Designing a minibinder for the HMA domain-containing protein of a Bacillota bacterium

Target sequence: MRAPGASCDTGHAITAADPRCGFTTRGVVRMKRQMFLFRDLTCPTCAAKLEASVRKMEGVRSASVSFATGALTVEYDEAVVSPEQIAQVVRALNLSVASVIDRPQG

Starting binder sequence: SRNRKLRETLRRILEDFREFKKENPENAEVDEIAQSIAMALDFADDDEDLLRFARHLYRIFARKARRARGKAKKLYKRVKDRLKEALERL

All structures and binding outcomes here were computed predictions, not laboratory measurements.

1. The first round made Ser36Ala + Ile60Met in the binder. Ser36, on helix 2, had hydrogen-bonded to the target's Thr69, which Ile60 on helix 3 only grazed. Should the pair be adopted, the prediction ran, the target would be held more weakly, so the starting design remained the running best. Both new side chains lay against Thr69, but alanine had no hydroxyl to make the bond, and the binder's Glu32 lost its hold on target Ala68. Those losses were the likely cost.

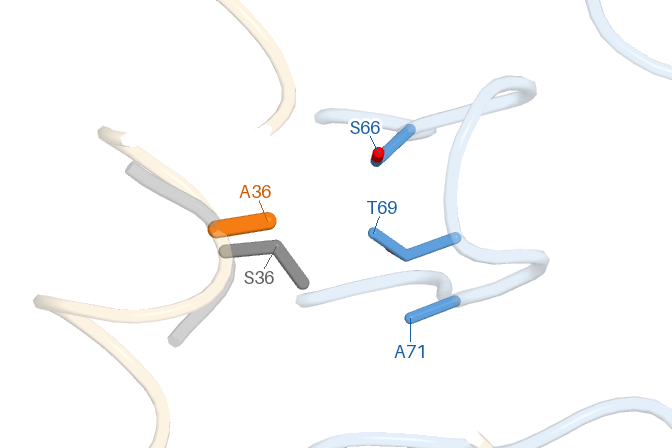
Ser36Ala, with the old side chain in gray, the new one in orange, and target Ser66, Thr69 and Ala71 in blue. Here and below, any dashes link polar atoms that lie close in one sampled model; some don't hold up in repeat predictions, and the text doesn't count them.

2. Next came Glu32Tyr + Ser36Thr, both on helix 2. Glu32 had hydrogen-bonded to the target's Ser66 and the backbone of its Phe67 and Ala68, next to Ser36's partner, Thr69. Computed against the running best, the outcome was negative for binding. Tyrosine merely brushed Ser66, and threonine, despite its hydroxyl, gave up Thr69 for contact with target Met35. Either loss of hydrogen bonding could have been responsible.

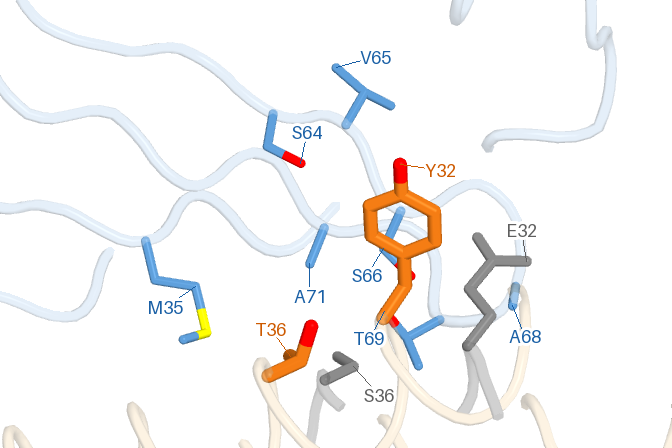
Glu32Tyr + Ser36Thr beside target Met35, Ser66, Ala68 and Thr69.

3. This round combined Phe43Ser + His56Leu + Arg59Ile. Phe43, at the end of helix 2, had rested against the target's Arg33, Gln34, Met35, Thr73 and Arg103. On helix 3, His56 had touched target Leu37 and bonded to the Thr69 backbone, while Arg59 made little contact. The computed call was that binding went sharply down. No reliable pose emerged, though stripping away both a broad contact and a hydrogen bond was a plausible cause.

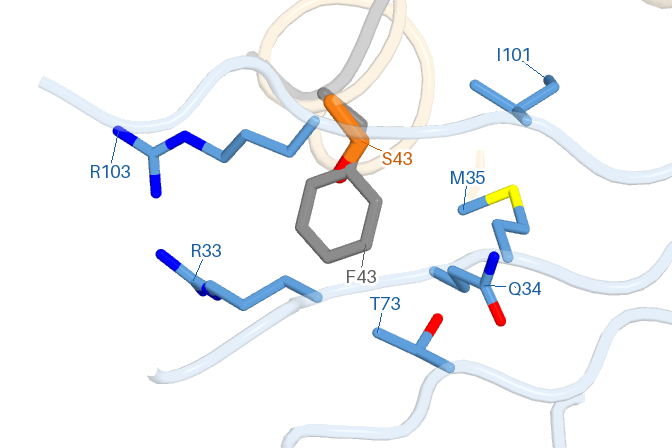
Phe43Ser laid onto the earlier design's pose, among target Arg33, Met35, Thr73 and Arg103.

4. Glu32Asp + Phe43Asp + Lys64His shortened the acid at target Ser66, replaced the ring lying across the target's strands, and swapped a helix 3 lysine that skimmed target Ala68. When these were introduced, predicted binding held about steady, and they were not kept. Asp32 preserved the hydrogen bonds, Asp43 formed a salt bridge with target Arg33, and His64 bonded to the Ala68 backbone. New polar contacts may have offset the lost packing.

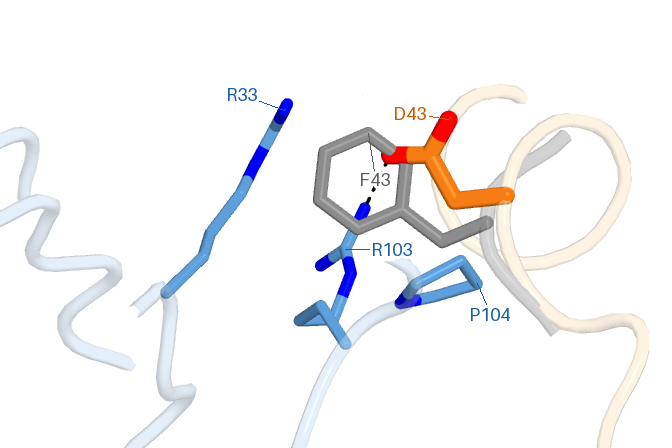
Phe43Asp near target Arg33, Arg103 and Pro104, with the old binder laid onto the new pose.

5. Glu32Pro + Phe43Leu + Asp49Glu altered the same acid and ring, plus a helix 3 aspartate that had leaned on target Ile101. Had they been adopted, the target was expected to be held far more weakly. The complex could not be modelled with confidence. Proline was a natural suspect, since it lacks a carboxylate and disrupts helices, but its effect was not isolated.

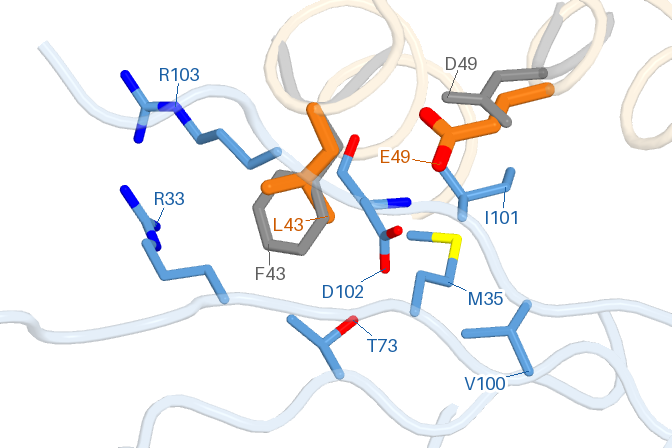
Phe43Leu + Asp49Glu laid onto the earlier design's pose, near target Arg33, Met35 and Ile101.

6. Met39Glu changed a helix 2 residue that had lain against target Thr73. Compared with the running best, the computed outcome was flat for binding, and methionine stayed. Glutamate scarcely reached Thr73, suggesting that this contact contributed little.

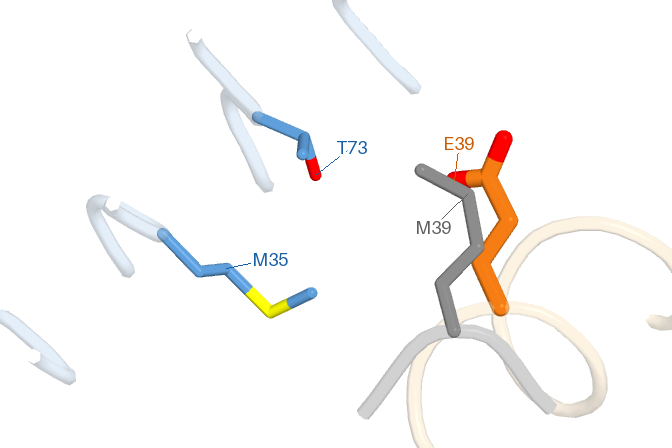
Met39Glu beside target Met35 and Thr73.

7. Arg18Glu + Ser36Asn paired a helix 1 position that had no lasting target contact with the serine bonded to target Thr69. The predicted call was essentially flat, and neither change was kept. Glu18 stayed off the interface, while Asn36 maintained the Thr69 bond and also touched target Ser66. Set beside alanine and threonine, this suggested that the bond mattered more than which residue supplied it.

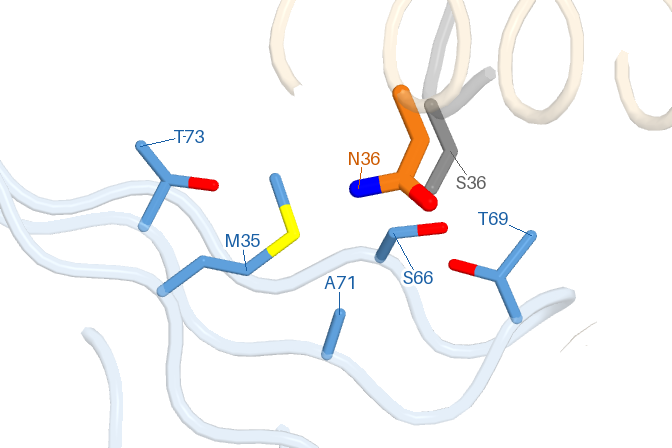
Ser36Asn among target Met35, Ser66 and Thr69.

8. His56Gln replaced the binder histidine that had met the target's Leu37 and Thr69 backbone. When it entered the running best, modelled binding declined. Yet glutamine kept both contacts and added bonds to the backbone of target Phe38 and Gly70, although binder Glu32 lost its packing against target Ala68. The contacts did not readily explain the decline; perhaps the rigid ring fitted better than a flexible amide.

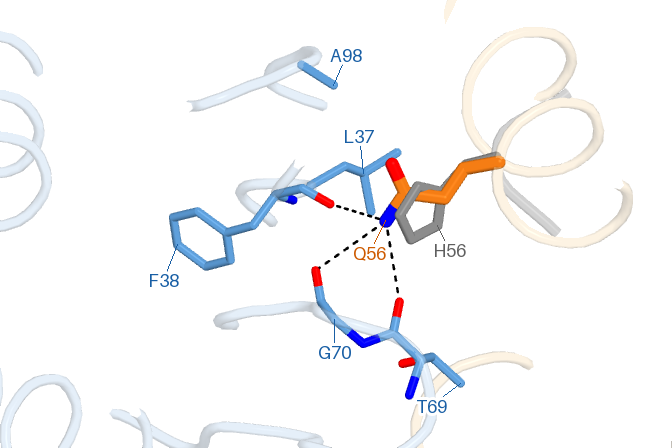
His56Gln with target Leu37, Phe38, Thr69 and Gly70.

9. Then came Glu32Arg + Phe43Tyr + Arg52Leu. Glu32 had bonded around target Ser66, Phe43 had covered target Met35 and its neighbors, and Arg52 on helix 3 had just reached target Leu37, Ser99 and Val100. Were these adopted, the prediction said, the target would be held more weakly. The pose was too uncertain to read, but arginine could not accept backbone hydrogen bonds as Glu32 had, which offered one explanation.

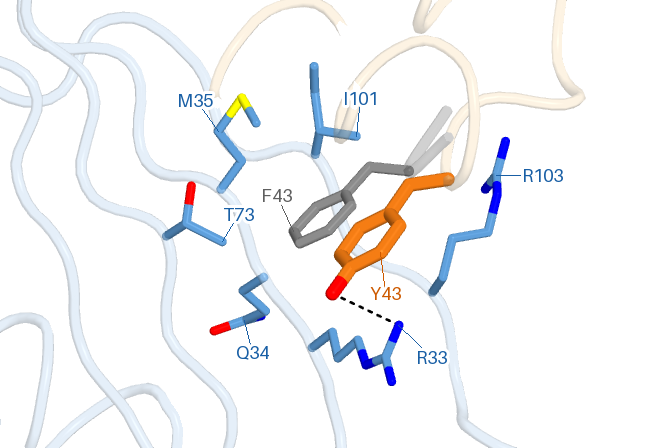
Phe43Tyr near target Arg33, Met35, Thr73 and Arg103.

10. Phe53Lys changed a helix 3 ring that had nestled against the target's Met35, Leu37 and Ile101. Computed against the running best, the outcome was strongly negative for binding. No dependable pose was found. Most likely, this hydrophobic patch could not compensate for burying a charged amine.

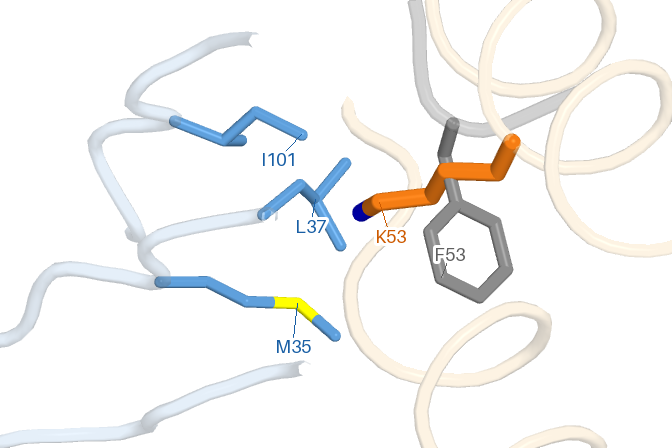
Phe53Lys with target Met35, Leu37 and Ile101.

11. Arg52Lys + Phe53Tyr changed that same ring and the neighboring arginine, which had only skirted the target's strands. Here the call was that predicted binding went up, and the pair became part of the running best. Lys52 bonded to the backbone of target Val100 and touched Ile101, while Tyr53 rested on target Met35. The binder also gained hydrogen bonds from its Phe43 backbone to target Arg103 and from His56 to the target's Gly70 backbone. Adding bonds while keeping an aromatic ring probably helped, though neither change could be credited alone.

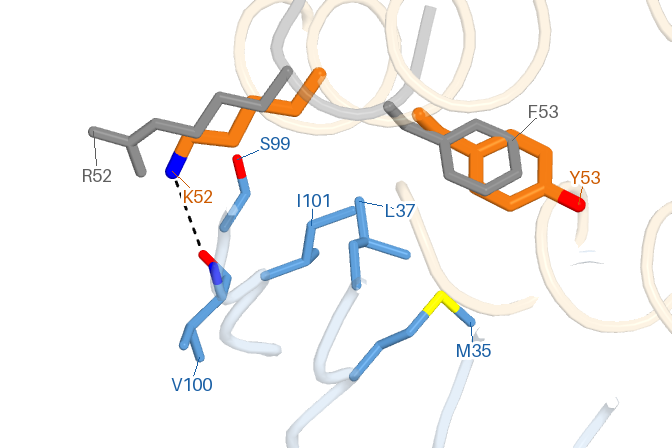
Arg52Lys + Phe53Tyr beside target Met35, Leu37, Val100 and Ile101.

12. Phe43Ser + Asp49Glu + Arg63Tyr followed. Phe43 had spread across the target's strands, Asp49 had touched target Ile101, and Arg63 on helix 3 had grazed target Arg39. When these were introduced, predicted binding declined steeply. Ser43 bonded to target Arg33, Glu49 stayed on Ile101, and Tyr63 met target Thr42. Serine probably could not replace the ring's packing, although Asp49Glu had also appeared in an earlier large drop.

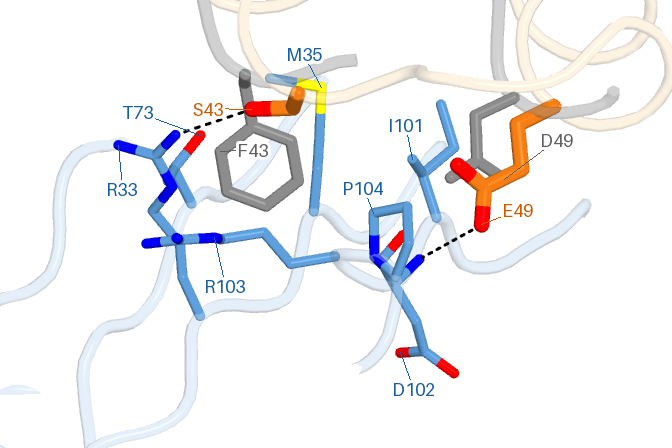
Phe43Ser + Asp49Glu near target Arg33, Met35, Ile101 and Arg103.

13. Glu29Phe put a ring on helix 2 where glutamate had lightly touched target Ala68. Had it been adopted, the target was expected to be held about equally tightly, so it was left out. Phenylalanine found no stable partner, and binder Glu32 lost its packing against Ala68. The position seemed too peripheral for extra bulk to help.

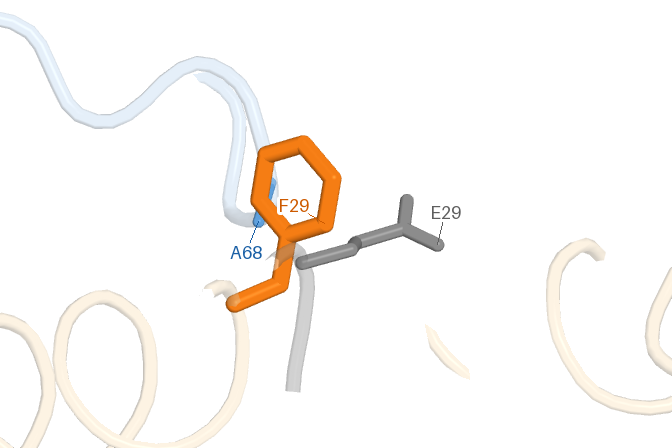
Glu29Phe beside target Ala68.

14. Phe43Met replaced the binder ring that had contacted target Arg33, Gln34, Met35, Thr73, Ile101 and Arg103. Against the running best, the computed outcome was positive for binding, and the change was carried forward. Methionine kept only Arg33, Gln34 and Met35, and the binder's Lys52 and His56 lost some contact. However, binder Asp42 gained salt bridges with both target arginines, and binder Tyr53 reached Ile101. A slimmer, flexible side chain may have preserved the useful packing while letting the charges meet.

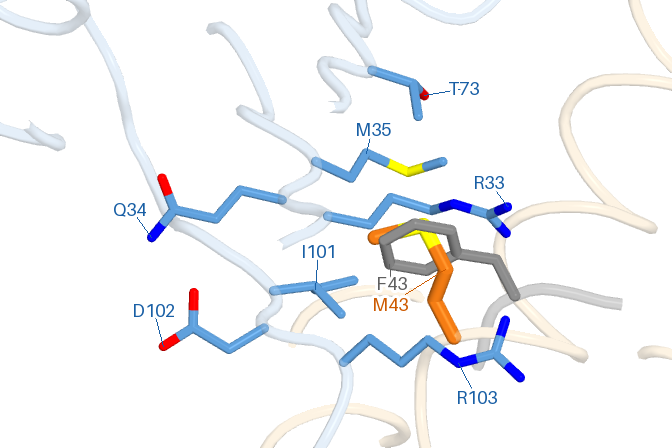
Phe43Met among target Arg33, Gln34, Met35 and Arg103.

15. This round made Glu32Asp + Ile60Val + Ala86Val. Glu32 had bonded to target Ser66, Phe67 and Ala68, Ile60 now lay against target Thr69, and Ala86 on helix 4 had no regular target contact. The modelled call was that binding rose, and all three joined the running best. The new residues kept their predecessors' contacts, while the binder's Asp42 backbone gained a bond to target Arg103. Shorter side chains at 32 and 60 may have seated the helices more snugly, but the contacts singled out no cause.

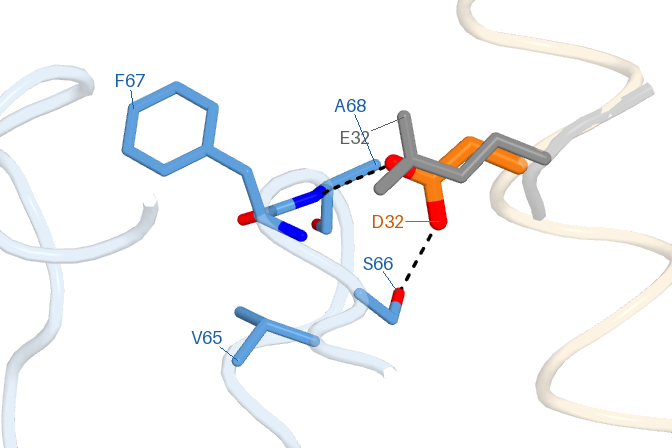
Glu32Asp with target Ser66, Phe67 and Ala68.

16. Lys21Arg exchanged positive residues on helix 1, where lysine had made no sustained target contact. When it was introduced, predicted binding held roughly steady, and it was not retained. Arginine likewise stayed clear of the target, which probably explained the indifference.

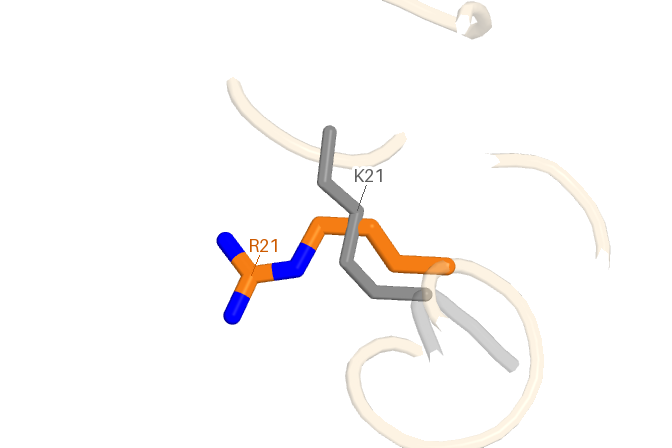
Lys21Arg, with no target residue near enough to be drawn.

17. Ala44Tyr + Arg63Gly changed a loop alanine that had brushed target Ile101 and an arginine that by now formed a salt bridge with target Asp40. Were the pair adopted, the target was predicted to be held far more weakly. Tyr44 settled against Ile101, but the salt bridge vanished, as did hydrogen bonds from binder Asp42 and Lys52 to target Arg103 and Val100. Tyrosine may have crowded its neighbors, and glycine may also have loosened helix 3.

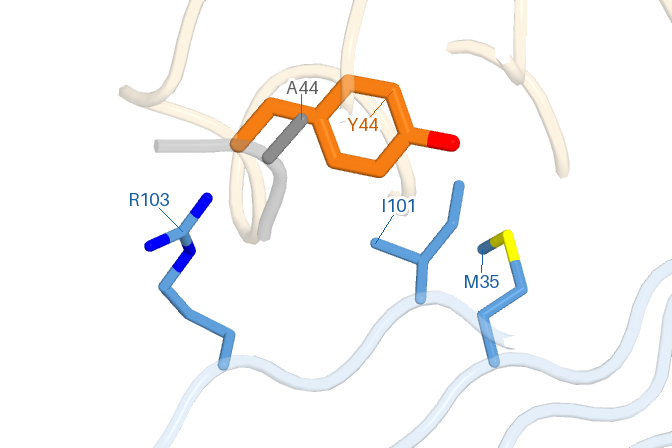
Ala44Tyr near target Met35, Ile101 and Arg103.

18. Next was Met39Leu + His56Leu + Lys64Met. Met39 had touched target Thr73, while His56 had bonded to the target's backbone at Thr69 and Gly70, and Lys64 at Ala68. Computed against the running best, the outcome was heavily negative for binding. Leu39 made only glancing contact. Leu56 and Met64 still lay against target Leu37 and Ala68, but their side chains could not hydrogen-bond, and binder Lys52 lost its bond to target Val100. Leaving those backbone groups without partners was the likely penalty.

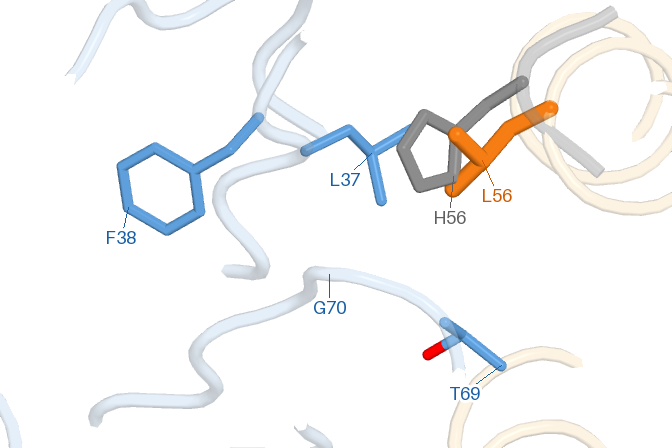
His56Leu with target Leu37, Phe38, Thr69 and Gly70.

19. Arg18Glu, alone this time, reversed a helix 1 charge that had no persistent target partner. The call was that predicted binding stayed about flat, and the running best stood. Glutamate found no partner either, suggesting that charge here mattered little.

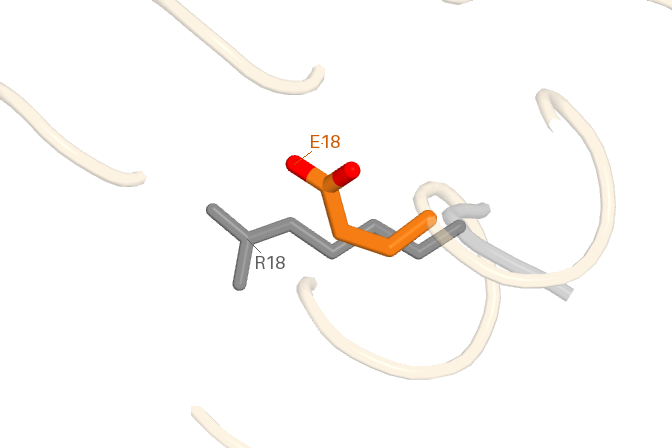
Arg18Glu, with no target residue close enough to be shown.

The best design overall came from round 15, and it was predicted to bind far better than the start, with a confidently modelled interface. It carried Glu32Asp + Phe43Met + Arg52Lys + Phe53Tyr + Ile60Val + Ala86Val.

Final binder sequence: SRNRKLRETLRRILEDFREFKKENPENAEVDDIAQSIAMALDMADDDEDLLKYARHLYRVFARKARRARGKAKKLYKRVKDRLKEVLERL

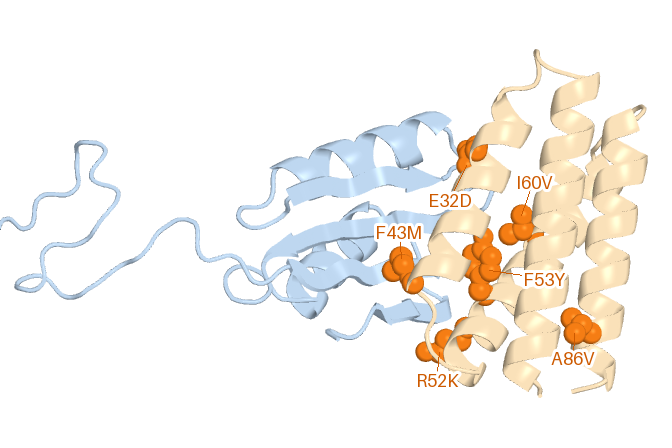
The final complex, with the target in pale blue, the binder in pale orange, and side chains that differ from the start as orange spheres.

So what did this target want from a binder? Along the target's stretch from Ser66 to Gly70, the predictions favored hydrogen-bonding partners: an acid at binder position 32, a small polar residue at 36 that actually bonded to Thr69, and histidine at 56. Binder Lys64 added a backbone bond there, with Ile33, Leu57 and Val60 supplying nonpolar contact.

Over the target's Met35, Leu37 and Ile101, the predictions favored an aromatic ring at binder position 53, with methionine at 43 also covering Met35. Around that patch, the preferred design paired binder Asp42 with target Arg33 and Arg103, binder Lys52 with the target's Val100 backbone, and binder Arg63 with target Asp40.

The clearest things to avoid in the binder, each predicted from a single change, were lysine at 53 and glutamine at 56. Combined changes argued less directly against losing the acid at 32, and against serine at 43, tyrosine at 44, glutamate at 49, leucine at 56 and glycine at 63. The changes tried at 18, 21 and 29, and glutamate at 39, made little predicted difference.